Biochemist: How does a binder grip a site where acidic helix side chains sit beside loops bearing arginines and exposed hydrophobic groups? It has to satisfy both kinds of charge while competing with water. That is the problem posed by Lct51, from Actinomycetes.

The target sequence is: MAFTSTIRGMFQRPRARSESMTSTAEANKAVILRLYEEAVNRAEFEVADEITAPDAVMHNALYSGRTGPEVIKSTWESLHESFSDLRFEIEGIVADGDSVAVRGVTTGRHTGTFRGHAPTGRSVSQRAHVFYGLKGGRITEVWPLVDHMGLQQQITGA

The starting minibinder, 92 residues long, is: SRRERRRERRERRRERREYSEEELLEDYKEVMEDLEELLEESYNENAEYLIEKGEELMKNADSDGAVEAFLQFLEQADGVIEQAERRIERKR

In silico complex, binder last:
Amino acid sequence: MAFTSTIRGMFQRPRARSESMTSTAEANKAVILRLYEEAVNRAEFEVADEITAPDAVMHNALYSGRTGPEVIKSTWESLHESFSDLRFEIEGIVADGDSVAVRGVTTGRHTGTFRGHAPTGRSVSQRAHVFYGLKGGRITEVWPLVDHMGLQQQITGA
Amino acid sequence: SRRERRRERRERRRERREYSEEELLEDYKEVMEDLEELLEESYNENAEYLIEKGEELMKNADSDGAVEAFLQFLEQADGVIEQAERRIERKR
């Protein structure tokens, strides 16, 4: 019966596109979770090379058009050199399509030189809200909003 | 080598007890050159931050407290240069 093949095709078709979009958002979320768990919290900075496009754009005035995983790696490497017990704690993470948004807090203790400031021994915390754009399972754009002045004030006592 | 020249410059600055304005400007220029060289070798956000800070200091060079601000800048920059060099060496 020619009609049996049509019914079979209808059963198999509708879910593939919906599962693909859900799988994309879930996969992108997993990439960002891996960034924080492995590259940041375990100081496995080379993971950034695996999950970041070489021409990824960092939308931050401090980085003045710098691109790629070296920006991510240098940032977190510096923080680990300056602060012991450094951790980023995710307070919220959402993914939709090619976007992942994170809010969280970096914590640590100021036991190393930070931007030339001698260690103070103070416990610090720094809030961040970050949007990530991804393509092909790799980070292509980052829009960070990070409390840089708050951290500086904590280590200088201002 | 560039690394050895940068180290020699830092050691000379540590030994200096007093600064003339000419010496302060010379050391500022050397530090800025060293920070820029380090950025060419490997990206370092602290070096980039210090370059921006140094440029702002020069804009305000005639203000009260400028000499002290330059001295603090030189000390901060030397620390950043040392950290950046250690990071580069670890990657080799």

Structural biologist: Nothing here comes from an experiment; the structures and all effects on binding are computed.

Biochemist: What does S42I + E45R + N46K do to the starting binder?

Structural biologist: It makes a poorer predicted binder. In the parent, meaning the best design so far, Glu45 of helix 3 lies against target Tyr63 and Thr75, Asn46 hydrogen-bonds to target Arg115, and loop residue Ser42 has no stable partner. The variant cannot be placed reliably. New positive charges near that arginine may be repelled, but no mutation is isolated.

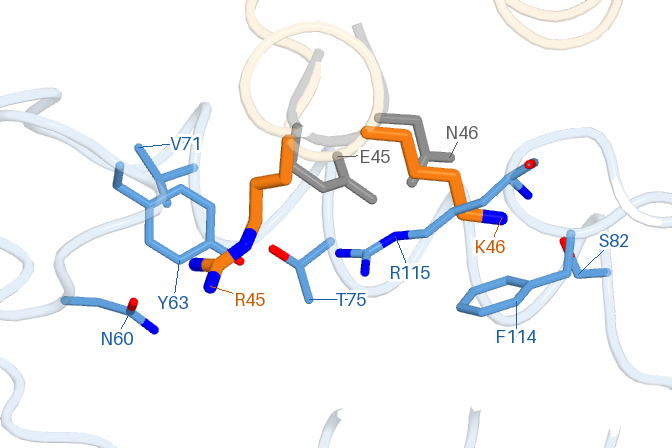
E45R and N46K are overlaid on the parent's pose near target Tyr63, Thr75 and Arg115, with old side chains gray, new ones orange and target residues blue. Throughout, dashed lines are the polar contacts of just the one model drawn; some don't hold up in repeat predictions, and the text doesn't count them.

Biochemist: And L39Y + E52K?

Structural biologist: The calculation disfavors it. The parent's Leu39, in helix 2, grazes target Arg66, while Glu52, in helix 3, rests on target Leu62. Added bulk or reversed charge could disturb the fit to that loop, though the variant's position is too uncertain to tell.

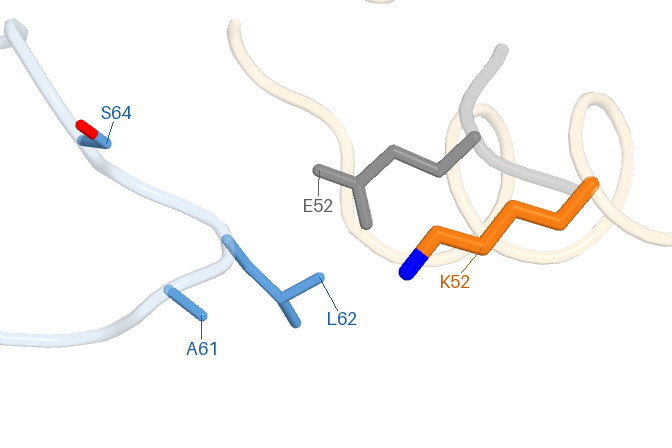
E52K is shown beside target Ala61, Leu62 and Ser64.

Biochemist: What about Y43L + Q76N + Q83S?

Structural biologist: This is a poorer predicted binder. The parent's loop residue Tyr43 covers target Tyr63, Arg66, Glu70, Val71 and Ser74. From helix 4, Gln76 and Gln83 hydrogen-bond to the target backbone at Arg115 and Thr113, respectively. Shorter side chains may not reach these partners, but there is no dependable model of the new complex.

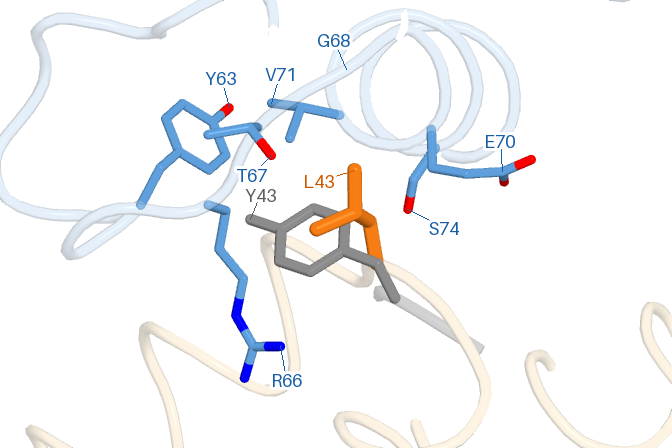
Y43L is superimposed on the parent's pose among target Tyr63, Arg66, Glu70, Val71 and Ser74.

Biochemist: How does L50Q fare alone?

Structural biologist: It is a better predicted binder and becomes the parent. Leu50, in helix 3, has no lasting target contact, whereas Gln50 brushes target Arg115. Binder Gln83 and Arg87 gain packing on target Glu81, although binder Gln76 loses its hydrogen bond to target His117. An amide may suit this polar edge better than a hydrocarbon, or the benefit may be indirect.

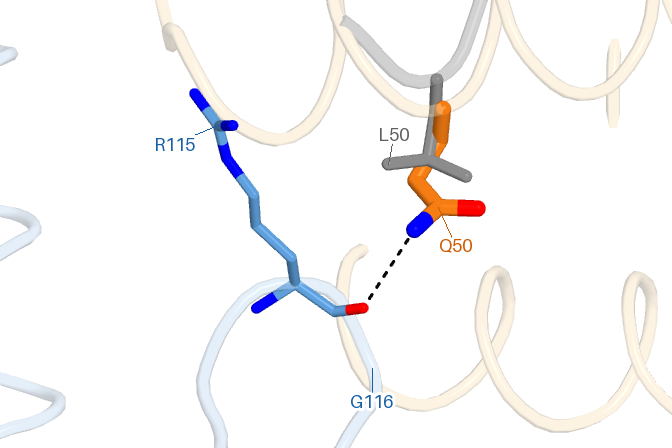
L50Q appears next to target Arg115 and Gly116.

Biochemist: What happens with S42G + F70M?

Structural biologist: It is strongly disfavored by the calculation. Neither loop Ser42 nor helix 4's Phe70 steadily touches the target in the parent, and the variant has no trustworthy placement. The contacts leave this loss unexplained.

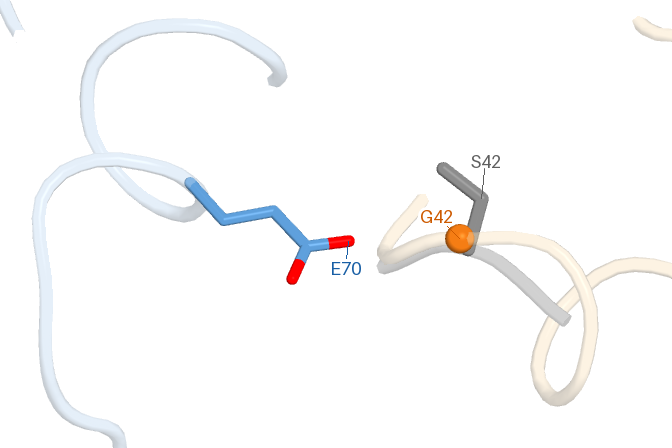
S42G is drawn with target Glu70.

Biochemist: And G79M + V80P + K91R?

Structural biologist: That gives a far poorer predicted binder. In the parent's helix 4, Gly79 skims target Thr113, Val80 leans on target Arg115, and Lys91 pairs with target Glu77. No convincing complex emerges for the variant. I suspect the proline, which lacks the backbone NH needed within a helix.

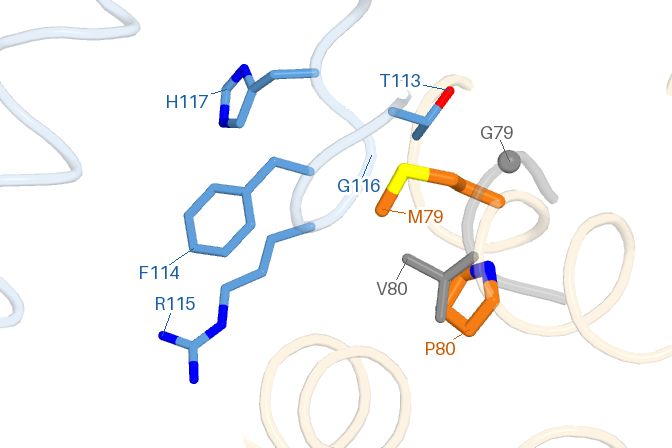
G79M and V80P are laid onto the parent's pose beside the target loop from Thr113 to His117.

Biochemist: What about Y43P + G79L + K91R?

Structural biologist: The calculation favors it, and all three carry forward. Tyr43 in this parent touches target Arg66, Val71 and Ser74; Pro43 sits against target Tyr63, Arg66 and Glu70, with a backbone hydrogen bond to Ser74. Leu79 reaches target Thr113 and Ala118, where glycine offers almost nothing. Arg91 keeps the salt bridge to target Glu77 and adds Glu70. Binder Asn46 and Val80 lose contacts with target Arg115. Proline may usefully stiffen the loop, but the credit belongs to the set.

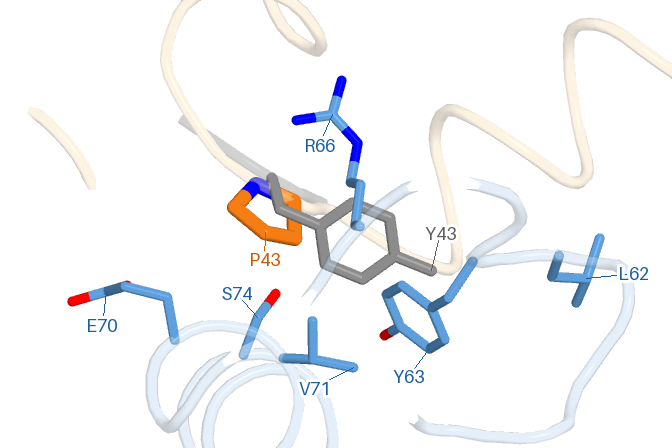
Y43P is shown among target Tyr63, Arg66, Glu70, Val71 and Ser74.

Biochemist: How does E48W + R90T compare?

Structural biologist: It is a much poorer predicted binder. The parent's Glu48, in helix 3, lies on target Leu62 and Tyr63 and pairs with Arg66; Arg90, in helix 4, bridges target Glu77 and Glu81. Both charges disappear, and the bulky indole may crowd the target loop, though the variant's contacts cannot be assigned.

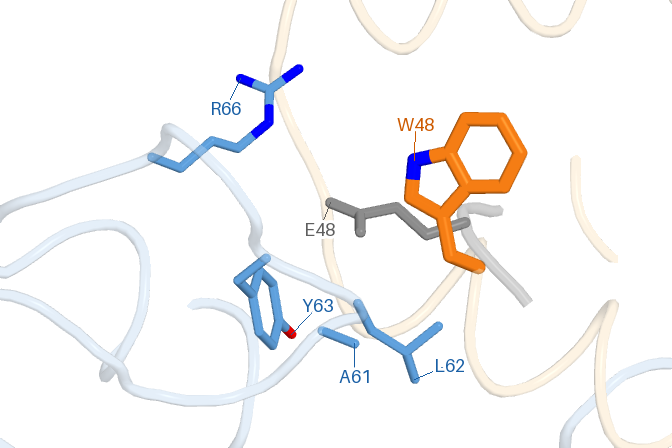
E48W is overlaid on the parent's pose near target Leu62, Tyr63 and Arg66.

Biochemist: And A47V + E48Q + E55K?

Structural biologist: This better predicted binder is the new parent. All three sit in helix 3. Gln48 retains target Leu62 but gives up Tyr63 and the Arg66 salt bridge, while positions 47 and 55 have no persistent target partner before or after. The contacts don't explain the gain, but that salt bridge is evidently dispensable here.

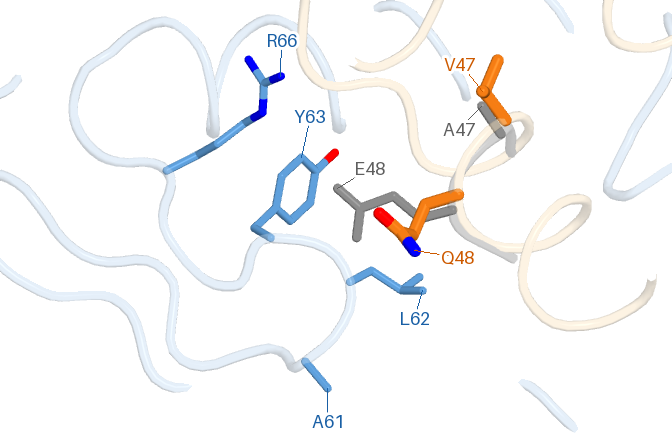
E48Q and A47V appear with target Leu62, Tyr63 and Arg66.

Biochemist: What does E40W + Q83E + R91I do?

Structural biologist: The calculation heavily disfavors it. The parent's Glu40, in helix 2, only grazes target Arg66, but Gln83 contacts target Glu81 and Thr113, and Arg91 pairs with target Glu70 and Glu77. The variant's docking is unresolved. Adding an acid and removing a base opposite an acidic helix plausibly spoils the charge match.

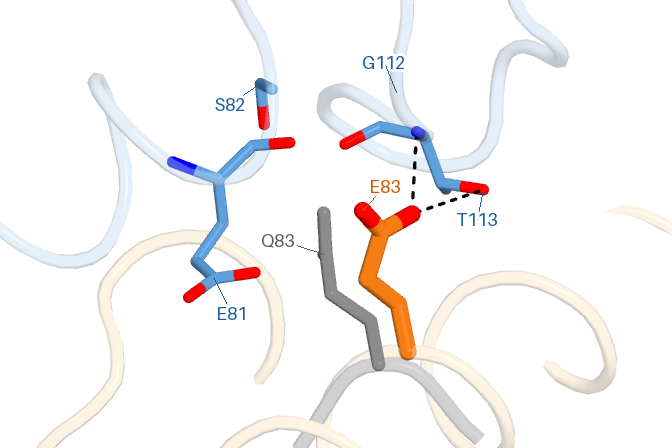
Q83E is drawn beside target Glu81 and Thr113.

Biochemist: What about Q50Y?

Structural biologist: It yields a far poorer predicted binder. Gln50 lightly touches target Arg115 and Gly116; Tyr50 presses on both and hydrogen-bonds to that arginine's backbone. Binder Arg87 also gains target Ser78, but binder Asn46 loses its own bond to the target Arg115 backbone. The ring may displace a better arrangement, so extra contact need not help.

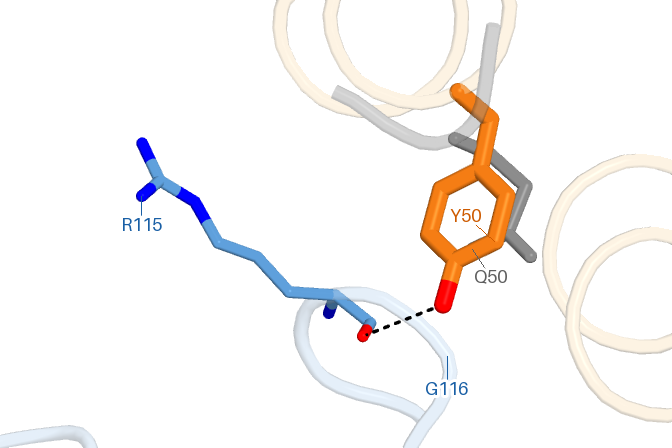
Q50Y is shown against target Arg115 and Gly116.

Biochemist: And S42G + E75K?

Structural biologist: It is favored by the calculation, so both are kept. Ser42 brushes target Arg66 and Glu70, Gly42 only Arg66, and position 75 in helix 4 has no steady target contact either way. Binder Pro43 gains packing on target Ser74. Glycine might let the loop settle, although the charge reversal could also contribute.

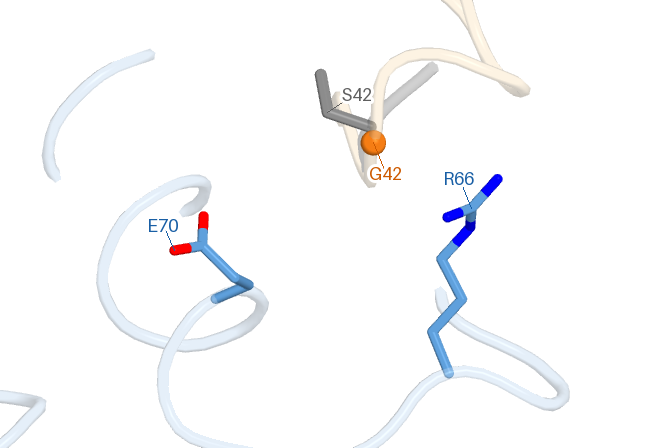
S42G appears near target Arg66 and Glu70.

Biochemist: How does G42S + P43Y + Q48E fare?

Structural biologist: Restoring these starting residues makes a much poorer predicted binder. Ser42 loses glycine's light touch on target Arg66. Tyr43 lacks proline's contacts with target Tyr63 and Val71 and its backbone bond to Ser74. Glu48 trades target Leu62 for the Arg66 salt bridge, while binder Leu39 loses its backbone bond to that arginine. The ion pair apparently cannot compensate for the altered fit.

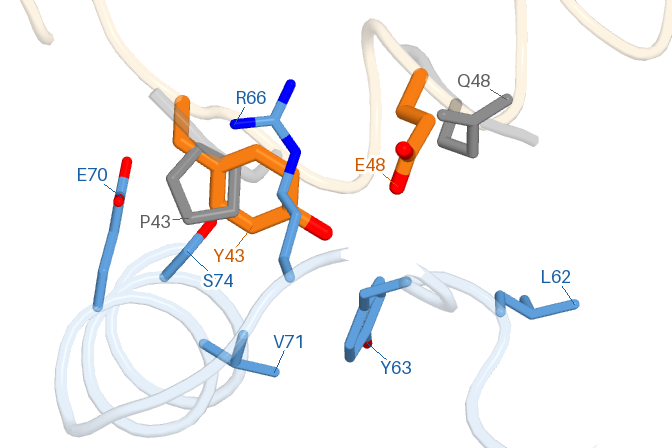
P43Y and Q48E are drawn with target Leu62, Tyr63, Arg66 and Ser74.

Biochemist: What happens with L24I + F70M?

Structural biologist: Predicted binding is about the same, and the parent stays. These positions, in helices 2 and 4, make no stable target contact before or after. Gly42 and Met70 coexist here without the earlier penalty, suggesting that their effect depends on the surrounding sequence.

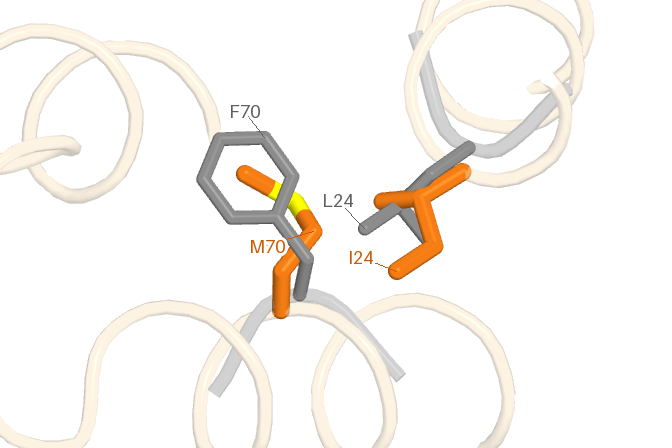
L24I and F70M are shown with no target residue close enough to draw.

Biochemist: And S63G?

Structural biologist: The calculation has no real preference, so it is not kept. Neither serine nor glycine at this binder loop position engages the target.

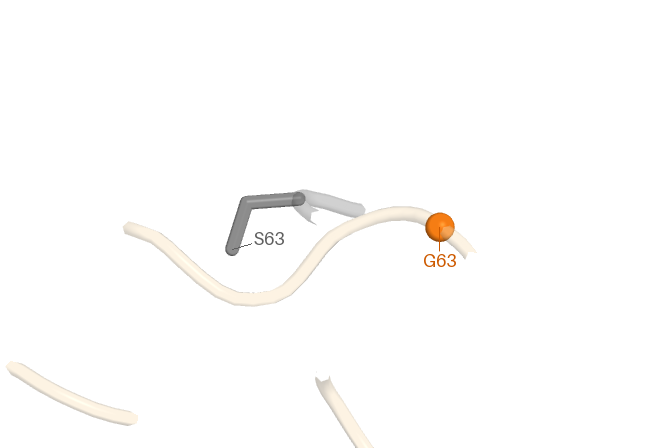
S63G is shown with the old binder laid onto the new pose and no target residue nearby.

Biochemist: What about S63G + F70M + L71E?

Structural biologist: It is a comparable predicted binder, leaving the parent in place. None of these positions holds the target before or after, which may be why even a new charge in helix 4 is tolerated.

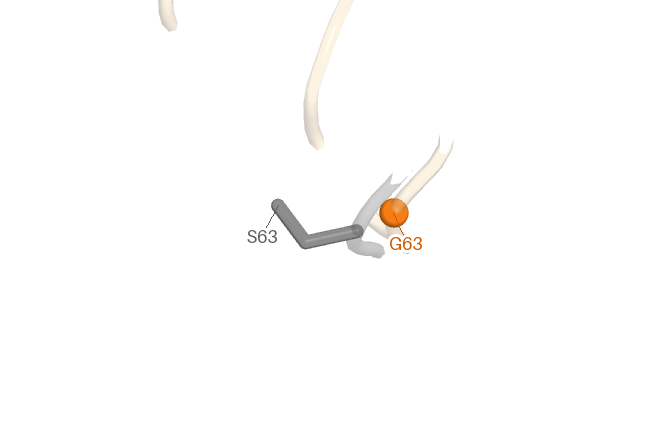
S63G appears without any target residue in drawing range.

Biochemist: How does P43I + Q48M compare?

Structural biologist: It is neither favored nor disfavored, and the parent stands. Ile43 keeps most of proline's packing but loses target Val71 and the backbone bond to Ser74. Met48 extends beyond target Leu62 to Tyr63 and Arg66. Binder Glu45 gains hydrogen bonds while Leu39 and Arg87 lose some, so the changes may cancel.

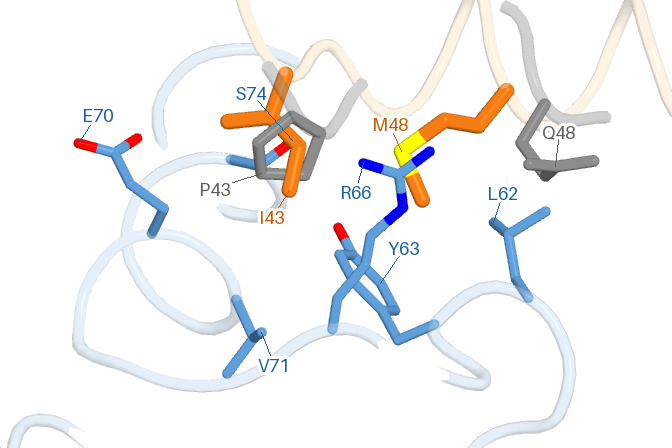
P43I and Q48M are shown among target Leu62, Tyr63, Arg66, Val71 and Ser74.

Biochemist: And L39E + Q48M + R90N?

Structural biologist: Predicted binding is essentially unchanged, so none is adopted. Glu39 forms a salt bridge with target Arg66 in place of leucine's backbone bond, and Met48 again spreads over the target loop. Asn90 loses the bridges to target Glu77 and Glu81, and binder Pro43 slips off target Tyr63 and Val71. Gains seem to offset losses.

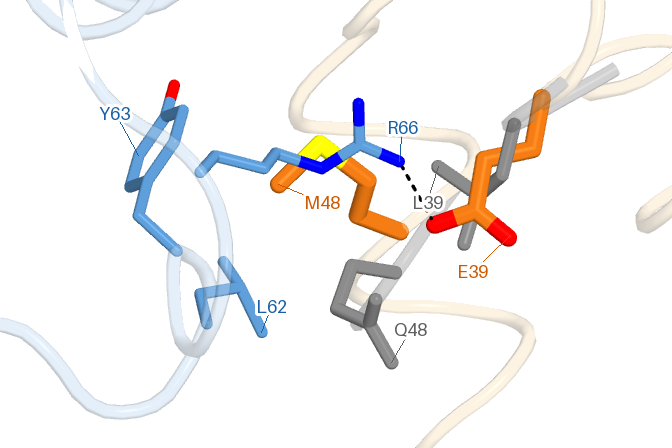
Q48M and L39E appear beside target Leu62, Tyr63 and Arg66.

Biochemist: Which design is best overall?

Structural biologist: The one carrying S42G + Y43P + A47V + E48Q + L50Q + E55K + E75K + G79L + K91R. It is a far better predicted binder than the start, with a confidently modelled interface.

Its sequence is: SRRERRRERRERRRERREYSEEELLEDYKEVMEDLEELLEEGPNENVQYQIEKGKELMKNADSDGAVEAFLQFLKQADLVIEQAERRIERRR

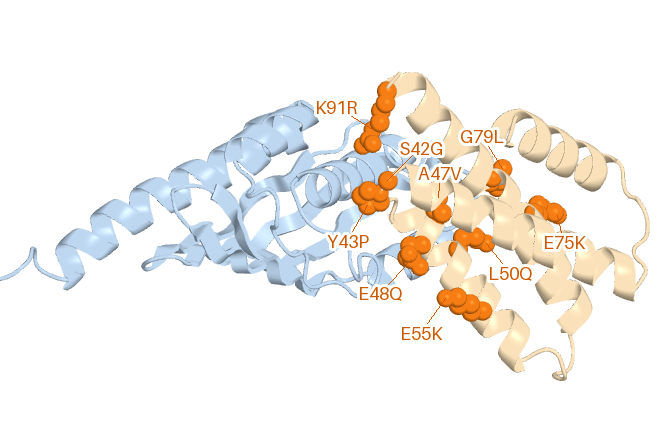
The whole final complex is shown with the target pale blue, the binder pale orange and side chains differing from the start as orange spheres.

Biochemist: So what does this target want from a binder?

Structural biologist: The predictions favor positive side chains facing its acidic helix: binder Arg87, Arg90 and Arg91 together cover target Glu70, Glu77 and Glu81. They favor a compact nonpolar residue at binder position 43, against target Tyr63, Arg66 and Ser74, and an uncharged one at 48, on target Leu62. Proline with glutamine serves, and isoleucine with methionine does about as well.

Around target Arg115, the preferred design uses Glu45 for a salt bridge, Tyr49 and Gln76 for packing, and the amides of Asn46 and Gln83 for hydrogen bonds to the target backbone. Binder Leu79 supplies a hydrophobic surface for target Thr113 and Ala118.

The clearest thing to avoid is tyrosine at binder position 50, where glutamine is favored. Less certainly, because those mutations come in groups, the predictions argue against positive charges at binder positions 45 and 46, tryptophan at 48, proline within helix 4, and an acid at 83.